# Substitutions in an antibody against the ASC-1 transcription coactivator

The antibody Fv covered a largely acidic surface of the ASC-1 transcription coactivator, formed by its N-terminal strand, several other strands and adjoining loops.

Target sequence: MTIHEIKLDRKWFDRVANGTKRVEIRRADRDYQIGDQLVMREYEITILADRYTEREVTVDVTHVLYNVPGLSADYVALSISNPRVDEPGESATTEGDSQ

Starting antibody: VH: QVQLVQSGAEVKKPGASVKVSCKASGYTFTRYAIHWVRQAPGQGLEWMGRIFPTDGDAKYAPRLQDRVTMTRDTSTSTVYMELSSLRSEDTAVYYCARLRRRRPNYWGQGTTVTVSS VL: DVVMTQSPLSLPVTLGQPASISCKSSQSLLQSDGKSKLNWFQQRPGQSPRRLIYEASNRDSGVPDRFSGSGSGTDFTLKISRVEAEDVGVYYCMQNLFLPLTFGQGTRLEIK

Predicted structure:
Amino acid sequence: MTIHEIKLDRKWFDRVANGTKRVEIRRADRDYQIGDQLVMREYEITILADRYTEREVTVDVTHVLYNVPGLSADYVALSISNPRVDEPGESATTEGDSQ
Amino acid sequence: QVQLVQSGAEVKKPGASVKVSCKASGYTFTRYAIHWVRQAPGQGLEWMGRIFPTDGDAKYAPRLQDRVTMTRDTSTSTVYMELSSLRSEDTAVYYCARLRRRRPNYWGQGTTVTVSS
Amino acid sequence: DVVMTQSPLSLPVTLGQPASISCKSSQSLLQSDGKSKLNWFQQRPGQSPRRLIYEASNRDSGVPDRFSGSGSGTDFTLKISRVEAEDVGVYYCMQNLFLPLTFGQGTRLEIK
């Protein structure tokens, strides 16, 4: 079982984190397997620079779909399970508003 | 300030079970995984598994999978590690730890479990 | 399981002198993000472990700059530029790319 650290575009982060986005489409540049974990680091592209926002969400891969009509042979569709959000550390900011 | 406080030392006979607690404070308990790592006397560190307190999902080291169970109680911000069918080689210090990949790690003080006849 | 092999297992050092510890993994720890998922821990006598280095070369907060990590893929090194009395203890490498997480056997650093 492999722990894959990958980028997640900021525009999708909240949807993965709240469970509404349950599929990841990825280039098959890694050997994704059922039971692997994805550690998805929120990433943004700005006029000034590309950067990580320091938010992360971890999901389990529950299915790997490949070689289907409409999906490029270079890509896989990953079904993902309930997300677990990891926030910036205590040295970076005050704890979330729920505190 | 983040703190992990473990239950006290245990002495057990072979074949018994032990359940060690780890109470978390100083952060939002459900946000980060808690790992368990043990260390036999004079020996190295062995990862036993980890639990996500959010939903209680746990993964265990294959060597221990048949004998270890990790649980949590969100109302008390406490995780538990239970090891059954104890053997003398299970004599060790058991640590809970909040391990993050790029942020500070925090470790409990350790719980000594002695298994002897 | 990924096997982590440290050398030496015992390392006597004179105060103020450098120390170097090797760690080798049975599989590459380099992921496609360009980061090697290798950590170094210190355990002082009677204490819980403390992480020193993550991703092969990044020092944790509060770790003195006399500690440095290097290497990529399968071969890694922890260096202490000038050993101090407080550095006595056991040092472990650990990989966090594959489950189960696995540690090296440990290197006991002693002052001679």

Residues are numbered sequentially along each chain. The light chain followed the backbone of target M1 to E5, heavy-chain arginines paired with target carboxylates, and heavy-chain aspartates met target R84. All interfaces were modelled and their binding effects computed, with nothing measured.

## Step 1: light-chain D60A and L97M

Light-chain D60 had no stable target contact, while L97 shared a backbone hydrogen bond with target I3. The variant was predicted to bind more tightly and became the current lead. M97 kept that bond and added packing against target T2. Its flexible side chain may have fitted the strand better, although D60A could also have contributed.

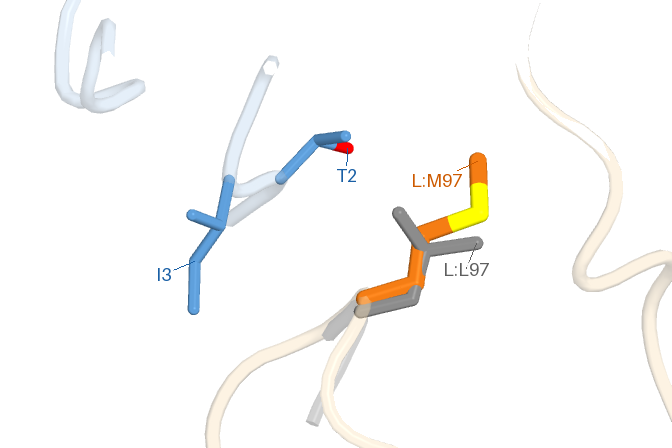
Light-chain L97M beside target T2 and I3, with the old side chain gray, the new one orange and target residues blue. The close-ups each come from a single predicted structure, whose polar contacts are dashed; the description keeps to bonds found in a majority of the models.

## Step 2: light-chain M97W and L99V

Light-chain M97 lay against target T2, while L99 touched target M1 and I3 and hydrogen-bonded to the M1 backbone. Their replacement came out far behind in the prediction. No reliable binding arrangement emerged; tryptophan may have been too bulky, or valine too short.

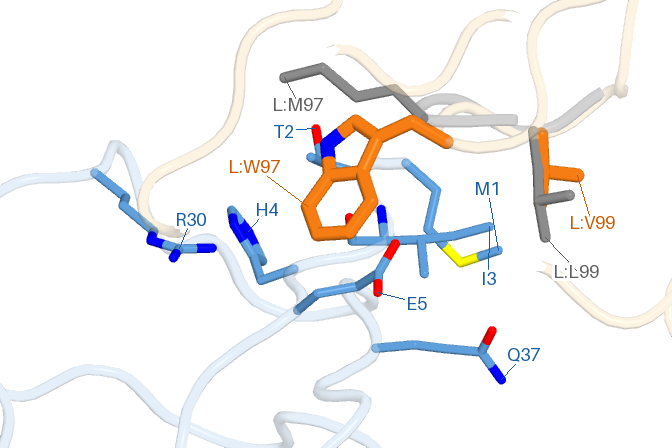
Light-chain M97W and L99V, overlaid on the earlier pose near target M1, T2 and I3.

## Step 3: light-chain Q31L and F98L

Light-chain Q31 hydrogen-bonded to target R30 and the backbone of I3 and E5; light-chain F98 rested on target T2. The two leucines were expected to reduce affinity sharply. The antibody could not be placed confidently, perhaps because leucine lacks glutamine's hydrogen-bonding amide.

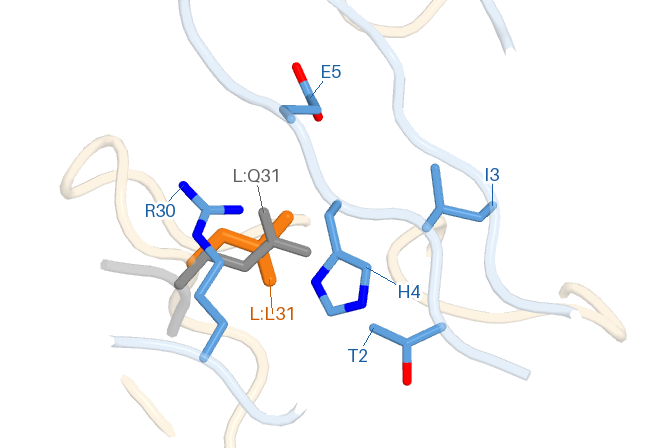
Light-chain Q31L, overlaid on the earlier pose near target I3, E5 and R30.

## Step 4: light-chain F98H and L99F

Light-chain F98 and L99 together covered target M1 to I3. This variant was far inferior by the score. Its placement was uncertain, but polar histidine or bulkier phenylalanine may have disturbed the fit along the strand.

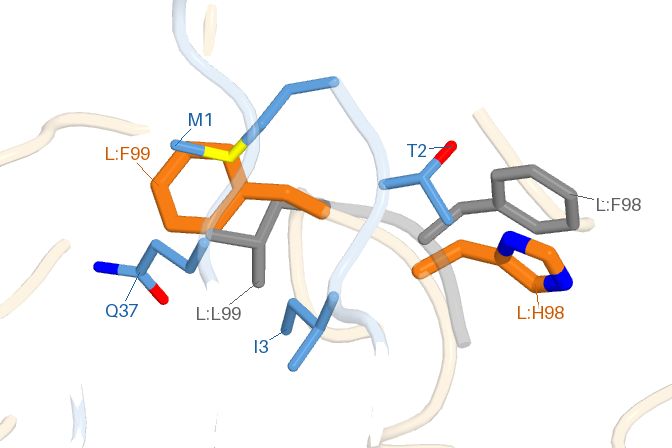
Light-chain F98H and L99F near target M1, T2 and I3.

## Step 5: heavy-chain R100Y, R101N and R102Y

Heavy-chain R100 formed a salt bridge with target D86, as R101 and R102 did with target E5 and E56. Without them, the antibody was predicted to bind far more weakly. No dependable pose remained, plausibly because neutral side chains could not offset the acidic surface.

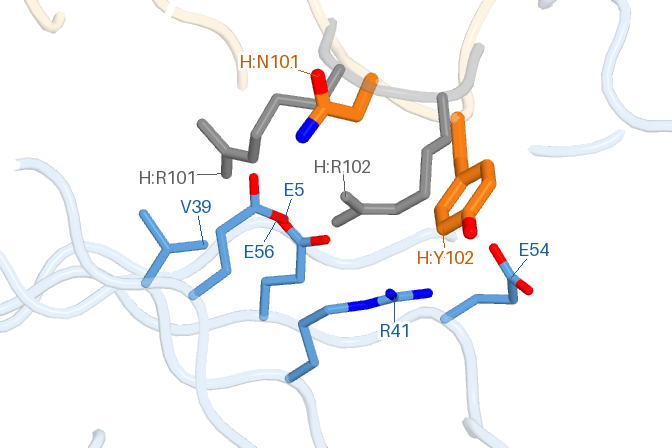
Heavy-chain R101N and R102Y, overlaid on the earlier pose near target E5 and E56.

## Step 6: heavy-chain Y32H and P104T

Heavy-chain Y32 leaned on target D86, while P104 grazed the target's tail. Predicted binding was essentially unchanged, and neither substitution was kept. H32 hydrogen-bonded to D86, possibly compensating for lost packing, while T104 made no lasting contact.

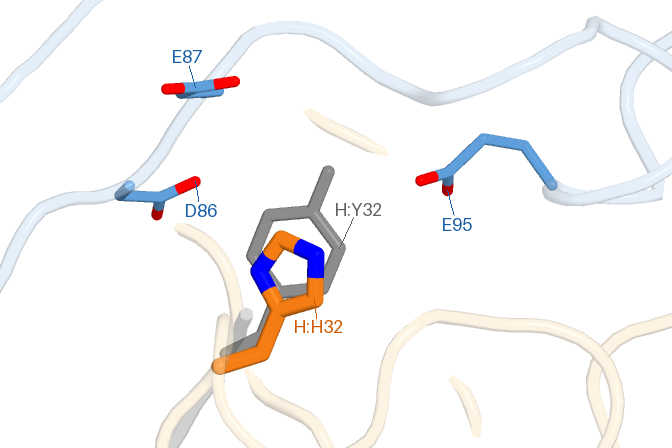
Heavy-chain Y32H near target D86 and E87.

## Step 7: heavy-chain R31Y, light-chain Q31M and E55T

Heavy-chain R31 skimmed target V85 to E90, light-chain Q31 bonded to the N-terminal strand, and light-chain E55 sat near like-charged target E5. The combination came out far behind in the prediction. Its pose was unresolved; losing glutamine's hydrogen bonds may have outweighed any relief of repulsion.

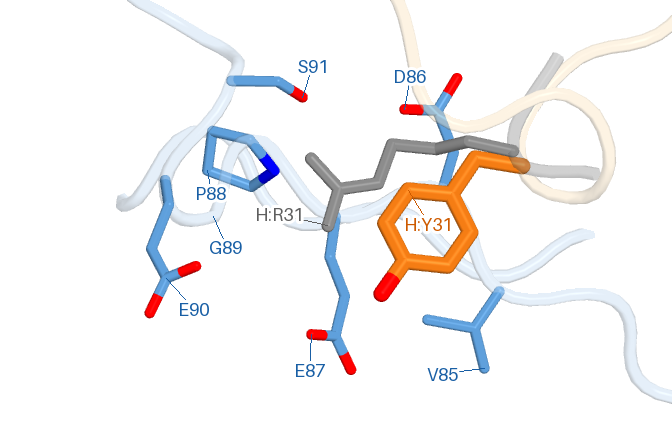
Heavy-chain R31Y, overlaid on the earlier pose near target V85 to S91.

## Step 8: heavy-chain G26Y and R102N

Heavy-chain G26 had no regular partner, whereas R102 bridged target E5 and E56 and lay against R41. The substitutions were expected to reduce affinity. Both new residues only brushed the target, making the lost salt bridges the likelier cause.

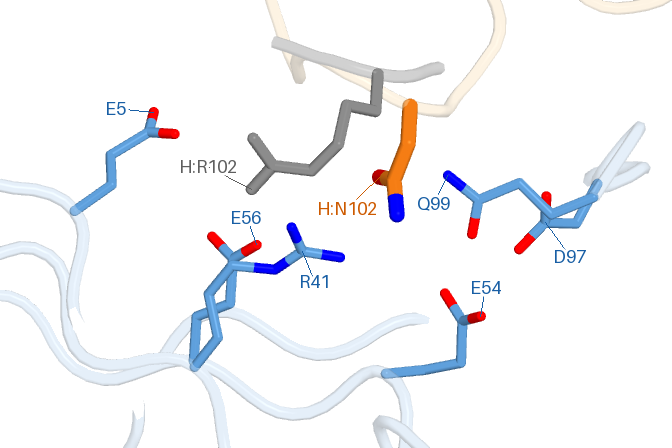
Heavy-chain R102N near target E5, R41 and E56.

## Step 9: heavy-chain D55S, R101K and R103N

Heavy-chain D55 paired with target R84, R101 with target E5 and E56, and R103 with target E54 and D97. The variant was far inferior by the score. It lacked a convincing pose, possibly because two complementary charges were removed and a third repositioned.

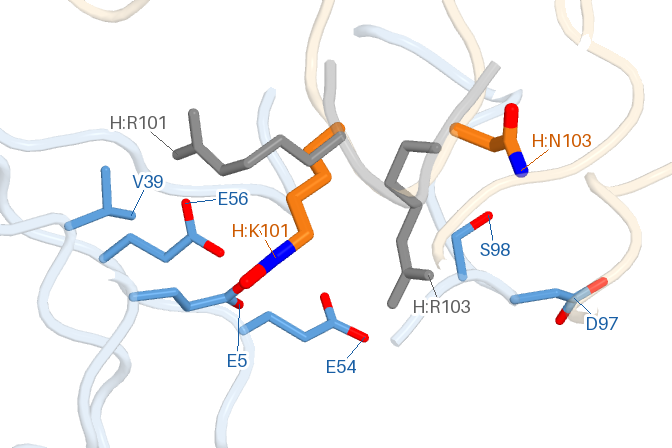
Heavy-chain R101K and R103N near target E5, E54, E56 and D97.

## Step 10: heavy-chain F52S, light-chain S32R and L99Y

Heavy-chain F52 contacted target R84, light-chain S32 hydrogen-bonded to target D29 and R30, and light-chain L99 covered target M1 and I3. The antibody was predicted to bind much more weakly. Without a trustworthy pose, lost packing, repulsion from R30 and crowding all remained possible causes.

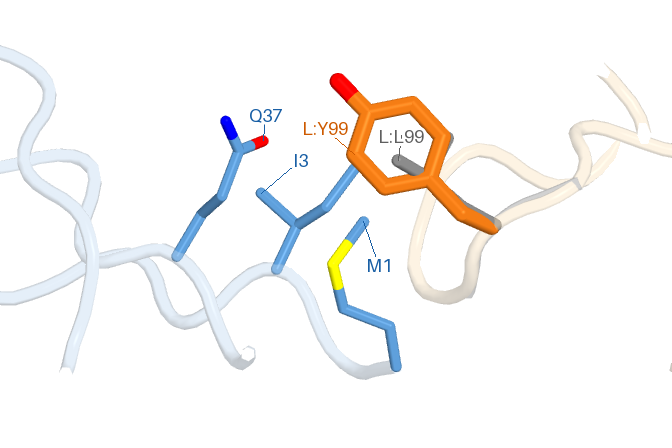
Light-chain L99Y, overlaid on the earlier pose near target M1, I3 and Q37.

## Step 11: heavy-chain R102K, light-chain S32G and N96S

Heavy-chain R102 engaged target E5 and E56, light-chain S32 bonded to target D29 and R30, and light-chain N96 grazed target I3. Replacing them was expected to reduce affinity greatly. The pose was uncertain; lysine may have mimicked arginine poorly, or the S32 hydroxyl may have mattered.

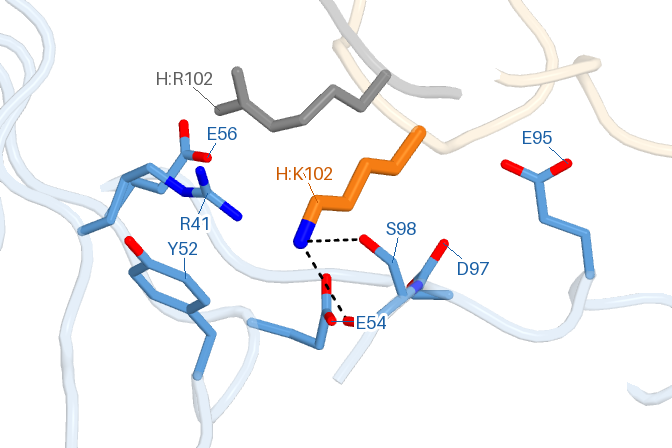
Heavy-chain R102K near target R41, E54 and E56.

## Step 12: light-chain K37Y and N58K

In the current lead, still from step 1, light-chain K37 formed a salt bridge with target E5, and N58 had no stable contact. The variant came out ahead in the prediction, and both substitutions were kept. The pose shifted, with light-chain Y37 and Q31 against E5 and light-chain E55 no longer near it. Packing and reduced repulsion may have outweighed the lost bridge, though neither substitution was tested alone.

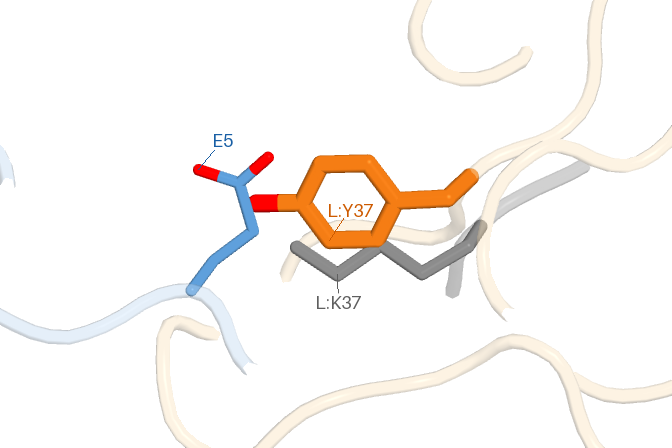
Light-chain K37Y beside target E5.

## Step 13: heavy-chain R103K and light-chain N96D

Heavy-chain R103 paired with target E54, and light-chain N96 lightly touched target I3. The variant was far inferior by the score. K103 switched to target D86, while D96 still grazed I3. Losing the E54 bridge or placing a charge near isoleucine may have been costly.

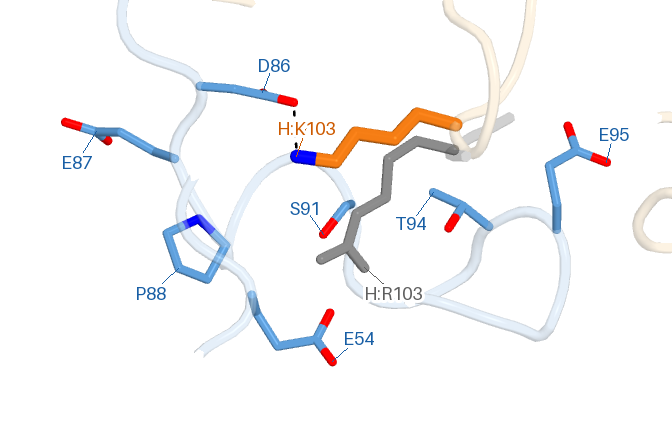
Heavy-chain R103K with target E54 and D86.

## Step 14: heavy-chain R102F and light-chain Y37K

Heavy-chain R102 bridged target E5 and E56, while light-chain Y37 rested against E5. This antibody was predicted to bind far more weakly. K37 regained its salt bridge, but F102 kept only packing against target R41, suggesting that bulk could not replace arginine's charge pairing.

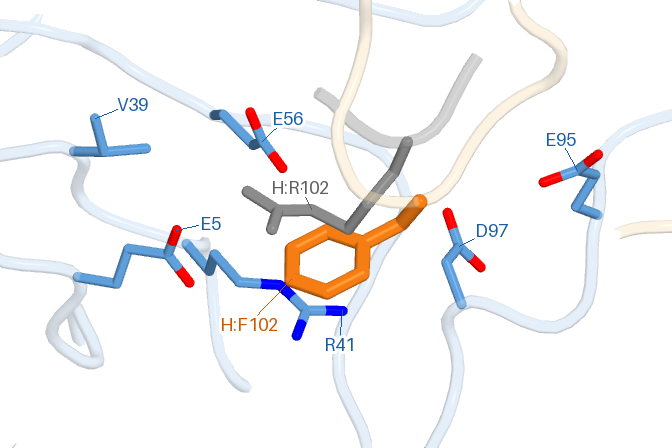
Heavy-chain R102F near target E5, R41 and E56.

## Step 15: heavy-chain R31Y and R103K, light-chain N96D

Heavy-chain R31 and R103 paired with target E87 and E54, respectively; light-chain N96 skimmed target I3. The combination came out far behind in the prediction. Y31 lay against target D86 and E87, and K103 again moved to D86. The aromatic contacts apparently could not rescue the pair from step 13.

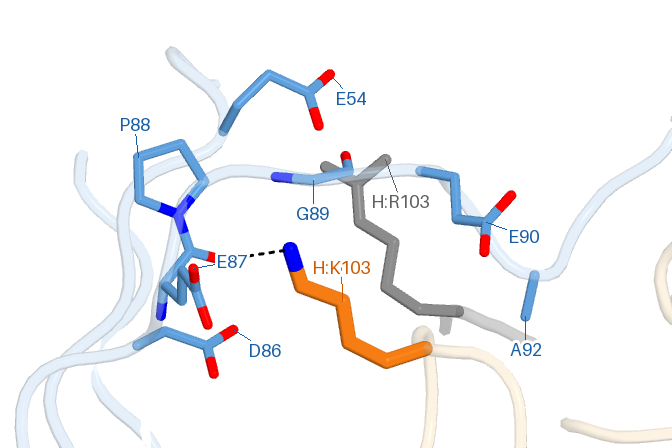
Heavy-chain R103K with target E54, D86 and E87.

## Step 16: heavy-chain R31Y, Y32A and R103K

Heavy-chain R31 and R103 held those same bridges, while Y32 contacted target D86 and the E87 backbone. The substitutions were expected to enhance affinity, and the variant became the current lead. In a shifted pose, Y31 covered D86 and E87, A32 scarcely reached D86, and K103 stayed at target E54, bonding to its backbone. Heavy-chain R50, F52 and T54 gained contacts with target Q37, T58 and R84, respectively. Alanine may have made room for this arrangement, although the variant also lacked the N96D of step 15.

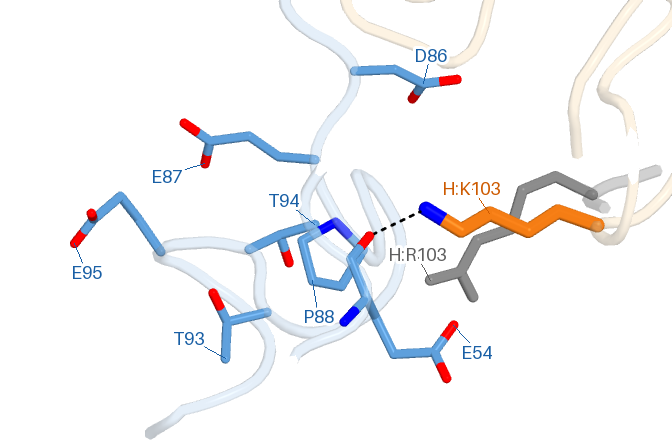
Heavy-chain R103K with target E54, D86 and E95.

## Step 17: heavy-chain A32Y and light-chain K58N

Heavy-chain A32 only brushed target D86, and light-chain K58 had no consistent partner. Reverting both was far inferior by the score. Y32 contacted target D86, E87 and E90, but the pose moved and the new packing against target T58 and R84 disappeared. Tyrosine may have obstructed that fit, though K58N could have contributed indirectly.

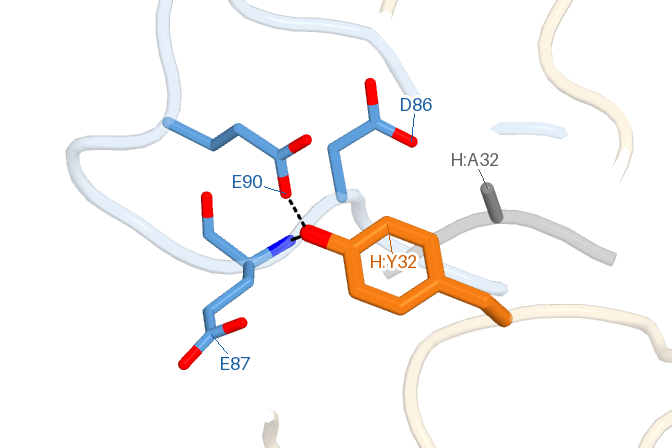
Heavy-chain A32Y near target D86, E87 and E90.

## The substitutions carried forward

The best design, from step 16, combined heavy-chain R31Y, Y32A and R103K with light-chain K37Y, N58K, D60A and L97M. It was predicted to bind far more tightly than the starting antibody, through a confidently modelled interface.

Final antibody: VH: QVQLVQSGAEVKKPGASVKVSCKASGYTFTYAAIHWVRQAPGQGLEWMGRIFPTDGDAKYAPRLQDRVTMTRDTSTSTVYMELSSLRSEDTAVYYCARLRRRKPNYWGQGTTVTVSS VL: DVVMTQSPLSLPVTLGQPASISCKSSQSLLQSDGKSYLNWFQQRPGQSPRRLIYEASKRASGVPDRFSGSGSGTDFTLKISRVEAEDVGVYYCMQNMFLPLTFGQGTRLEIK

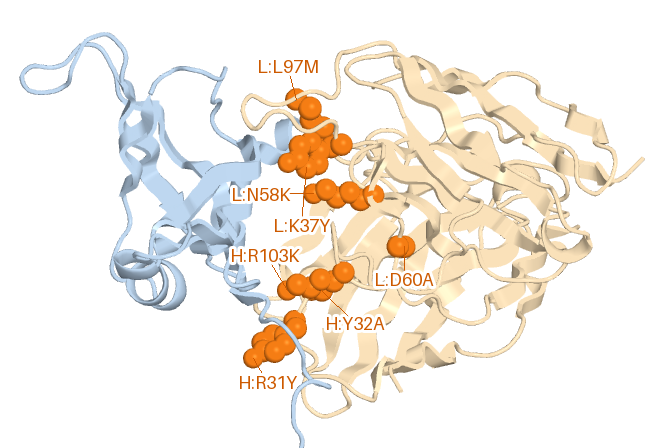
The final complex, with the target pale blue, the antibody pale orange and substituted side chains as orange spheres.

Along the target's N-terminal strand and nearby R30, the predictions favored hydrogen-bonding light-chain Q31 and S32, aromatic Y37, and hydrophobic M97, F98 and L99. In the heavy chain, they favored arginines at 100 to 102 against target E5, E56 and D86, with F52 and D55 around target R84. Heavy-chain Y31 and K103 were favored only alongside a small residue at 32.

Because substitutions came in groups, individual causes remained inferences. The predictions nevertheless argued against replacing heavy-chain R102, resizing light-chain L99, making light-chain Q31 nonpolar or making light-chain N96 acidic.